# Nanobody interface review: FadA

The target is adhesion protein FadA from Fusobacterium.

Target sequence: MKKILVGCILAVSVASYSATDVMSTLEQLELNLKQLEAEEKAMYNQRKAEAEEAERTLANQRKMYAEISEKEKKISSVKDNKFYKDQYQELAKKYGEAKKELEIDMKKQEEIINIFEAIK

Starting nanobody, numbered sequentially: EVQLVESGGGVVQPGRSLRLSCAASGFTFSDYIMSWVRQAPGKGLEWIGDIYESDLTLYNPSLKSLVTISRDDSTNTLYLQMNSLRAEDTAIYYCAKGFGGLIEDLDLWGKGTLVTVSS

Predicted structure:
């Protein structure tokens, strides 16, 4: 601190010191703002990438679901075969279980996509 | 004959709700994924959503808040409930057998029903 605290010198020194402190504070606030903006952009890009991957995953899962449904229908056409009825019933049950698991994950993918749509 | 017939279209004011129906015949309705698709004047086809055999529904993210798809397997009827309608929702609405996320794979379409949203 300078020895300019005598009358006018003190007022000039205090005003200069005060203005310097304000400018330093504003510079730090600007750096904090830029950092926050960069973090927000990174989060947006991460959510975008996750939504794009979820879209690809969901498209593949829709195709898998259709294939499972077709196989389930074919198995239903042979369920009345008395020689292998229990085996065909068990296969139909397993395909039904696979569809249920797939539906759960398909809904999760849809939610990821919807979260990103809400922030676009 | 295998067919889908949409109904319930018409002229509605902005902000109102409308329910569309799709009557299915000639196939085992409960065994199939069903979908809704729309086409605005001069635009391409836009997928609205699918409903699966298990009643799982998946929607176009941009339309999710405006629409609800349901089915009644006892009457072989597919429904589309639309709320808070806007002028941009003016379109021909089609039901289809299959999932509309792959529009080129849809093998049976209805004739469509026109919805006009106009003040």
């Amino acid at each position: 601190m300078k020895k300019i605290l005598v009358g006018c010198i003190l007022a000039v020194s205090v005003a200069s010191y005060s203005a310097t402190d304000v400018m330093s504070t504003l510079e730090q606030l600007e750096l904090n703002l830029k950092q926050l903006e960069a973090e927000e952009k990174a989060m947006y890009n991460q959510r975008k990438a996750e939504a794009e991957e979820a879209e690809r995953t969901l498209a593949n899962q829709r195709k898998m679901y259709a294939e499972i449904s077709e196989k389930e229908k074919k198995i239903s056409s042979v369920k009345d075969n008395k020689f292998y009825k229990d085996q065909y019933q068990e296969l139909a049950k397993k395909y039904g279980e696979a569809k249920k698991e797939l539906e759960i994950d398909m809904k999760k993918q849809e939610e990821i996509i919807n979260i990103f749509e809400a922030i676009k | 004959e295998v067919q889908l017939v949409e109904s319930g279209g018409g002229v509605v004011q902005p902000g109102r709700s409308l329910r569309l129906s799709c009557a299915a015949s000639g196939f085992t309705f409960s065994d199939y994924i069903m979908s809704w698709v729309r086409q605005a004047p001069g635009k391409g086809l836009e997928w609205i959503g699918d409903i699966y055999e298990s009643d799982l529904t998946l929607y176009n993210p941009s339309l999710k808040s405006l629409v609800t798809i349901s089915r009644d397997d006892s009457t072989n009827t597919l429904y589309l409930q639309m709320n808070s309608l806007r002028a941009e929702d003016t379109a021909i609405y089609y039901c289809a057998k299959g999932f509309g996320g792959l529009i080129e794979d849809l093998d049976l379409w209805g004739k469509g029903t026109l919805v006009t949203v106009s003040s």

All structures and binding outcomes here are computed rather than measured, and may be mistaken.

## CDR2 against the target helices

The first candidate swaps Y to V at position 52 and L to W at position 56. Binder Y52 rests against target Y65 and M106, and binder L56 against target E103 and K107. When the pair is modeled, the complex is strongly destabilized. No reliable pose emerges. Lost aromatic packing or crowding by tryptophan could be responsible, but the effects cannot be separated.

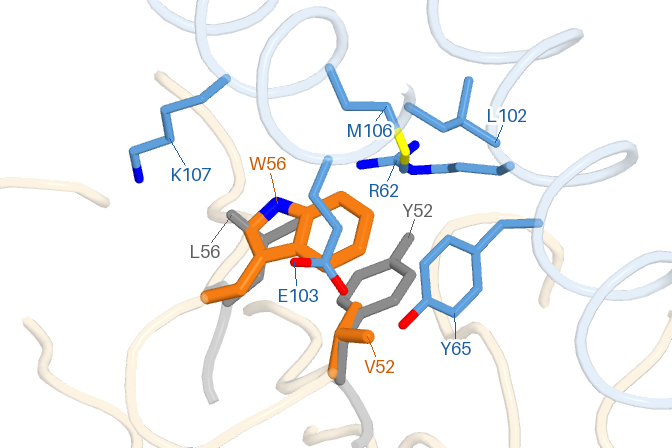
Y to V at 52 and L to W at 56, overlaid on the earlier pose near target Y65, E103, M106 and K107, with old side chains gray, new ones orange and target residues blue. Here and below, any dashes link polar atoms that lie close in one sampled model; the text follows the consensus of the predictions, so the two can differ.

Next comes L to N at position 58, where the leucine lies against target E110. This variant is predicted to perform far worse than the incumbent, the best design so far. Its placement is uncertain, but a polar amide probably substitutes poorly for leucine against the glutamate's carbon stem.

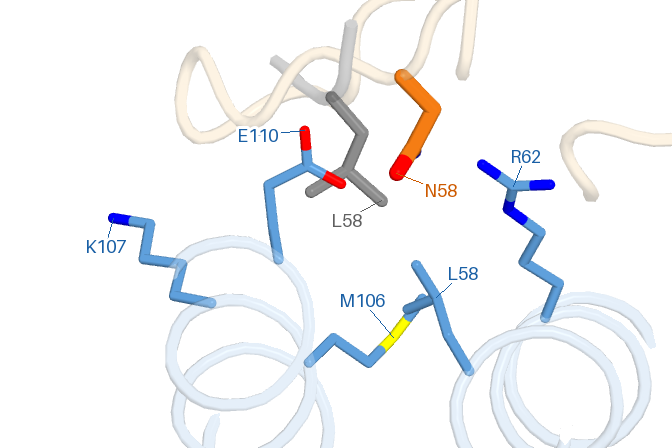
L to N at binder position 58, with target R62, M106 and E110.

Swapping E to Y at position 53 replaces a glutamate that hydrogen-bonds to target Y65 and S69 and forms a salt bridge with target K99. This is one to drop, with much weaker predicted binding. The model finds no dependable pose, plausibly because tyrosine cannot supply the charge that pairs with the lysine.

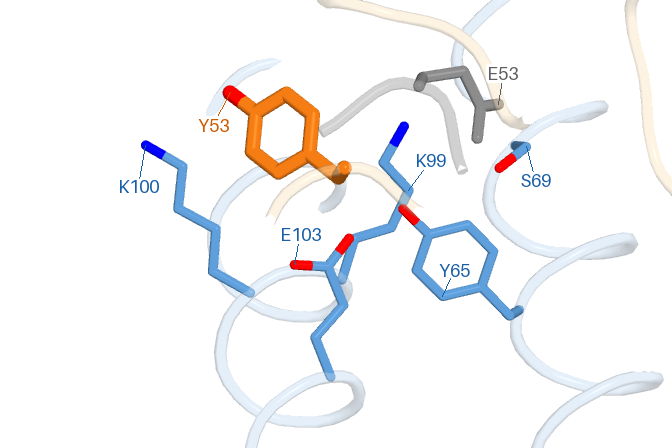
E to Y at 53, with target Y65, S69 and K99.

Another candidate combines Y to M at position 32 with S to K at position 54. Binder Y32, in CDR1, only grazes target K73, while binder S54 hydrogen-bonds to target E103. Predicted affinity declines steeply, and the pose is unresolved. Lysine might seem a natural partner for glutamate, but it may be too long for this spot, and the other swap could share the blame.

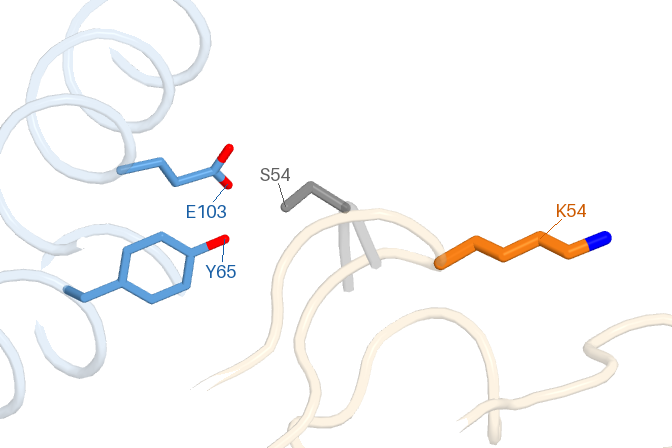
S to K at 54, overlaid on the earlier pose beside target Y65 and E103.

E to L at position 53 puts a hydrocarbon where the carboxylate meets target Y65, S69 and K99. Under this swap, computed affinity moves sharply downward. No trustworthy pose results. Since leucine fares badly as tyrosine does, the missing carboxylate is a likelier cause than ring bulk.

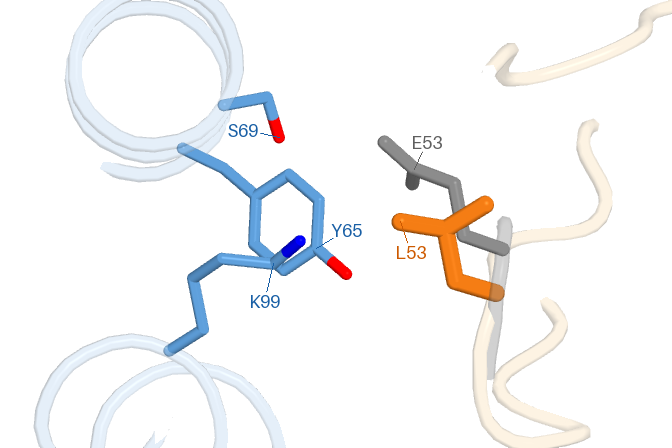
E to L at 53, overlaid on the earlier pose near target Y65, S69 and K99.

Y to S at position 32 comes with E to R at position 53, changing both the light touch on target K73 and the partner of target Y65, S69 and K99. With these swaps, the model suggests the nanobody may well bind far less avidly. It cannot be placed with confidence. Repulsion between arginine and target K99 is plausible, though neither swap is isolated.

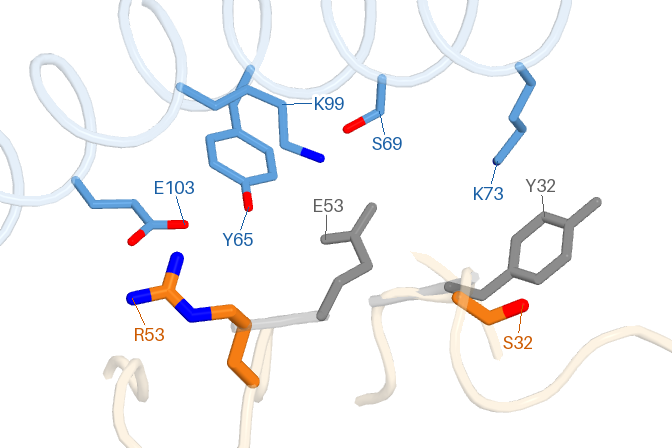
E to R at 53 and Y to S at 32, overlaid on the earlier pose near target Y65, K73 and K99.

## CDR3 beside target A66

Still on the starting design, F to R at position 99 replaces a ring that sits against target A66. When this swap is modeled, the complex is stabilized, and the candidate becomes the incumbent. Arginine keeps that contact and adds a salt bridge to target E70. Reaching more of this helix may be what helps, which need not require a charge.

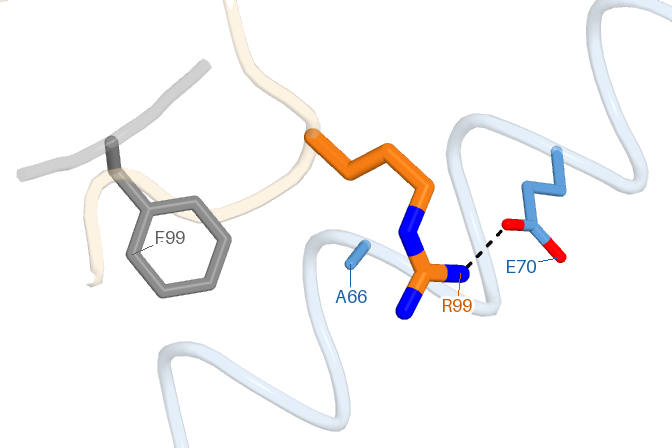
F to R at 99 near target A66 and E70, with the old binder overlaid on the new pose.

## CDR1 and the CDR2 loop

D to G at position 55 removes a side chain with no lasting target contact. In the prediction, the variant performs on par with the incumbent, which stays. Glycine makes no stable contact either, so the position probably contributes little.

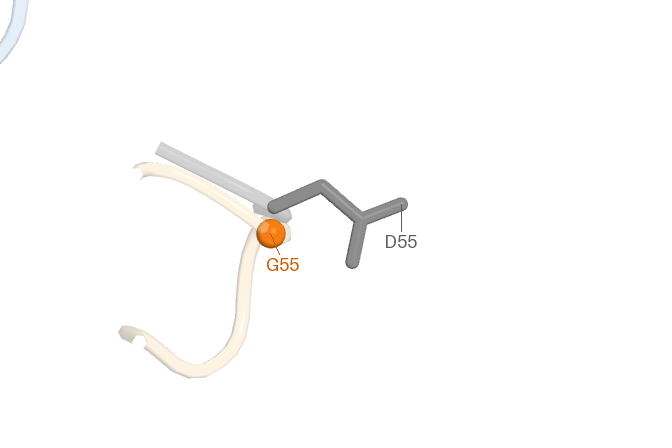
D to G at 55, with no target residue near enough to draw.

The next candidate pairs I to V at position 33 with L to M at position 56. Binder I33 leans on target Y65, and binder L56 on target E103 and K107. This one is a keeper: it is predicted to bind better, and both swaps carry forward. Valine only brushes target Y65, while methionine retains both of leucine's partners. Flexible methionine may fit their long side chains more comfortably, but the contacts do not explain the gain or assign it to either swap.

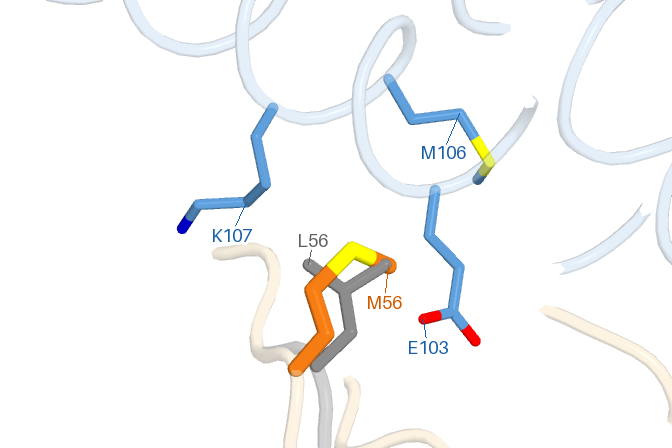
L to M at 56, with target E103, M106 and K107.

Y to D at position 52 exchanges the ring lying against target Y65 and M106 for a short acid. Modeled affinity declines severely. The nanobody adopts a different pose, in which the aspartate has no persistent partner. This single swap suggests that the ring helps seat CDR2.

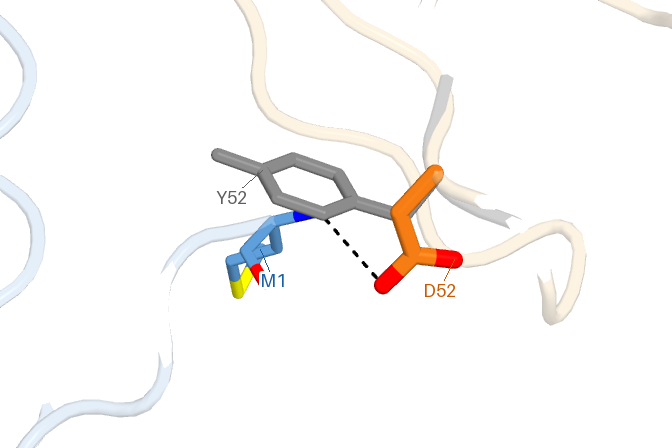
Y to D at 52, with target M1 drawn and the old binder overlaid on the new pose.

## CDR3 beside target E70

R to K at position 99 changes the cation at a site where arginine contacts target A66 and E70 and forms a salt bridge with the latter. Predicted affinity hardly moves, so arginine stays. Lysine keeps only the contact with target A66. Elsewhere, binder Y32 settles against target K73, binder L58 meets target R62, and binder G101 gains a backbone hydrogen bond to that arginine. These additions may offset the lost bridge.

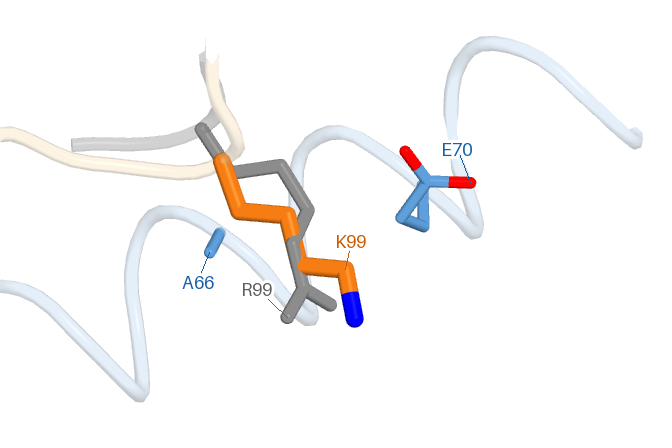
R to K at binder position 99, with target A66 and E70.

## Hydrogen bonds and packing along CDR2

Y to F at position 32 accompanies Y to A at position 59. Binder Y32 skims target K73, and binder Y59 makes a backbone hydrogen bond to target E110. With both swaps, the nanobody may well bind less avidly, by the model's estimate. The pose shifts: binder F32 has no regular partner, and binder A59 just reaches target A98. Binder D31, W47 and R99 lose, respectively, a backbone hydrogen bond to target K73, packing against target R62 and the bridge to target E70. The tyrosine at 59 may hold its backbone in position, although either swap could contribute.

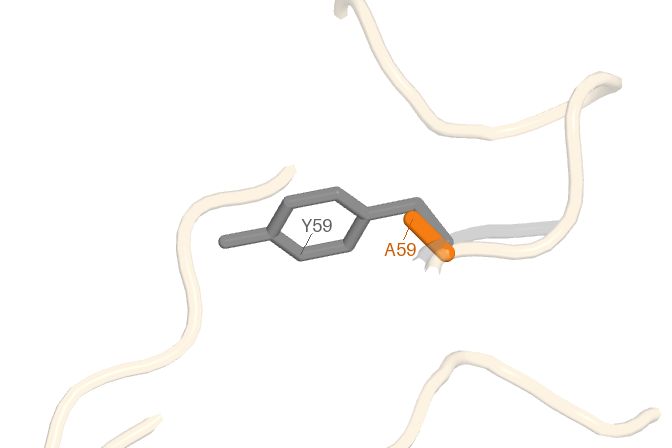
Y to A at 59, with the old binder overlaid on the new pose and no target residue in drawing range.

S to V at position 54 replaces the hydroxyl that bonds to target E103. The modeled complex is greatly destabilized. Valine scarcely reaches that glutamate, the pose shifts, and binder E53 loses its hydrogen bond to target Y65. A need for a small hydrogen-bond donor would fit both this result and the earlier candidate with lysine here.

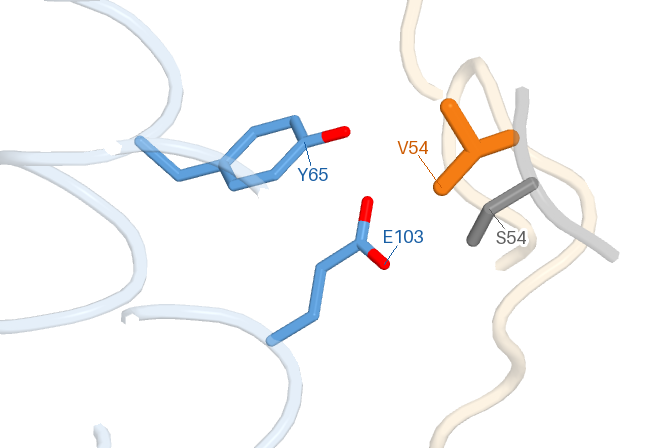
S to V at 54, with target Y65 and E103.

Y to K at position 52 substitutes a flexible cation for the ring against target Y65 and M106. This variant is computed to perform far worse than the incumbent, and it yields no convincing pose. With valine, aspartate and lysine all appearing in poor candidates, the site probably favors a broad aromatic surface.

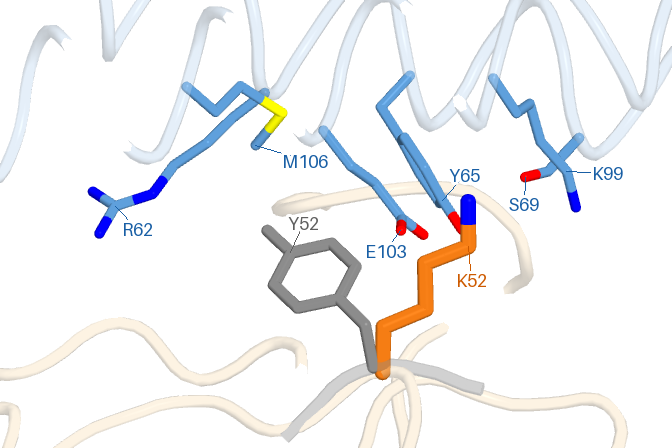
Y to K at 52, overlaid on the earlier pose near target R62, Y65 and M106.

## CDR3 along the target helix

L to D at position 102 places an acid where leucine lightly touches target K63. The prediction is no gain, no loss, and the incumbent stands. Aspartate forms no lasting contact despite the nearby lysine, and binder R99 loses its bridge to target E70. Neither the leucine nor that bridge appears essential.

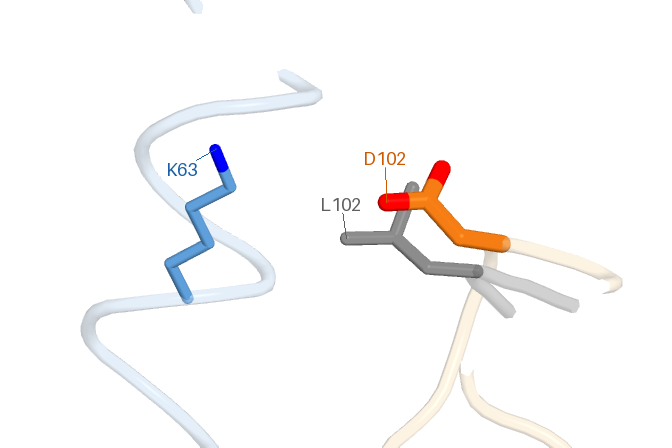
L to D at binder position 102, with target K63.

R to F at position 99 restores the starting residue, now alongside binder V33 and M56, in place of the arginine that contacts target A66 and pairs with target E70. Predicted affinity improves, making this the incumbent. The ring spreads across target A66, S69, E70 and K73. Binder V33 now sits against target Y65 and binder L58 against target R62, although binder E53 comes near the like-charged target E103. Phenylalanine ranks below arginine in the starting background, so the swaps at 33 and 56 probably allow a seating that gives the ring more to touch.

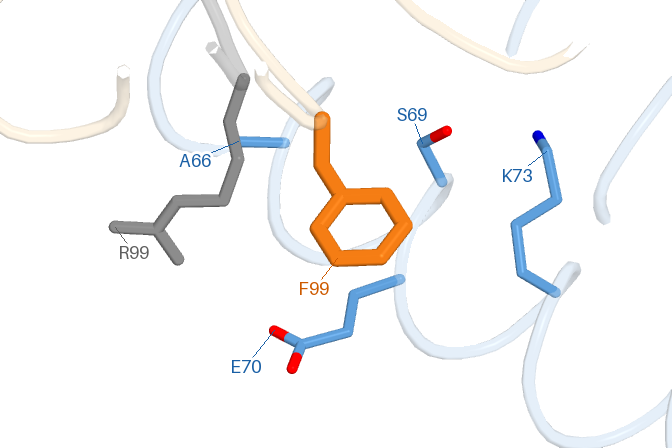
R to F at 99, with target A66, S69, E70 and K73.

## The whole interface

This candidate is the best overall, with a confidently modeled interface and a predicted ranking far above the start. It differs from the start only by I to V at position 33 and L to M at position 56.

Best sequence: EVQLVESGGGVVQPGRSLRLSCAASGFTFSDYVMSWVRQAPGKGLEWIGDIYESDMTLYNPSLKSLVTISRDDSTNTLYLQMNSLRAEDTAIYYCAKGFGGLIEDLDLWGKGTLVTVSS

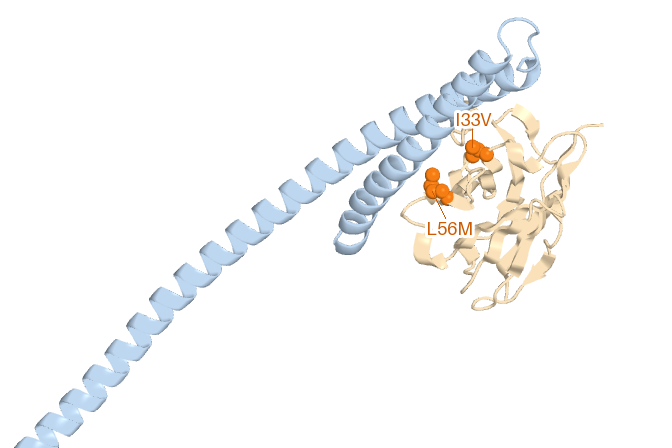
The whole complex, with FadA pale blue, the nanobody pale orange and side chains that differ from the start as orange spheres.

The predictions favor an interface carried by CDR2. They call for an aromatic at binder position 52 against target Y65 and M106, an acid at 53 toward target K73 and K99, a small hydrogen-bond donor at 54 for target E103, and a hydrophobe at 58 against target R62, M106 and E110. Binder Y59 is worth retaining, though it is changed only in a pair. Binder W47 and D50 engage target R62 but remain untested.

Around that core, the model prefers binder V33 and M56 together, with F99 in their company. Position 99 deserves another comparison whenever the background changes. Binder positions 55 and 102 each tolerate the one swap tried. The changes to avoid are a charge at 52, loss of the acid at 53, a larger side chain at 54 and a polar amide at 58.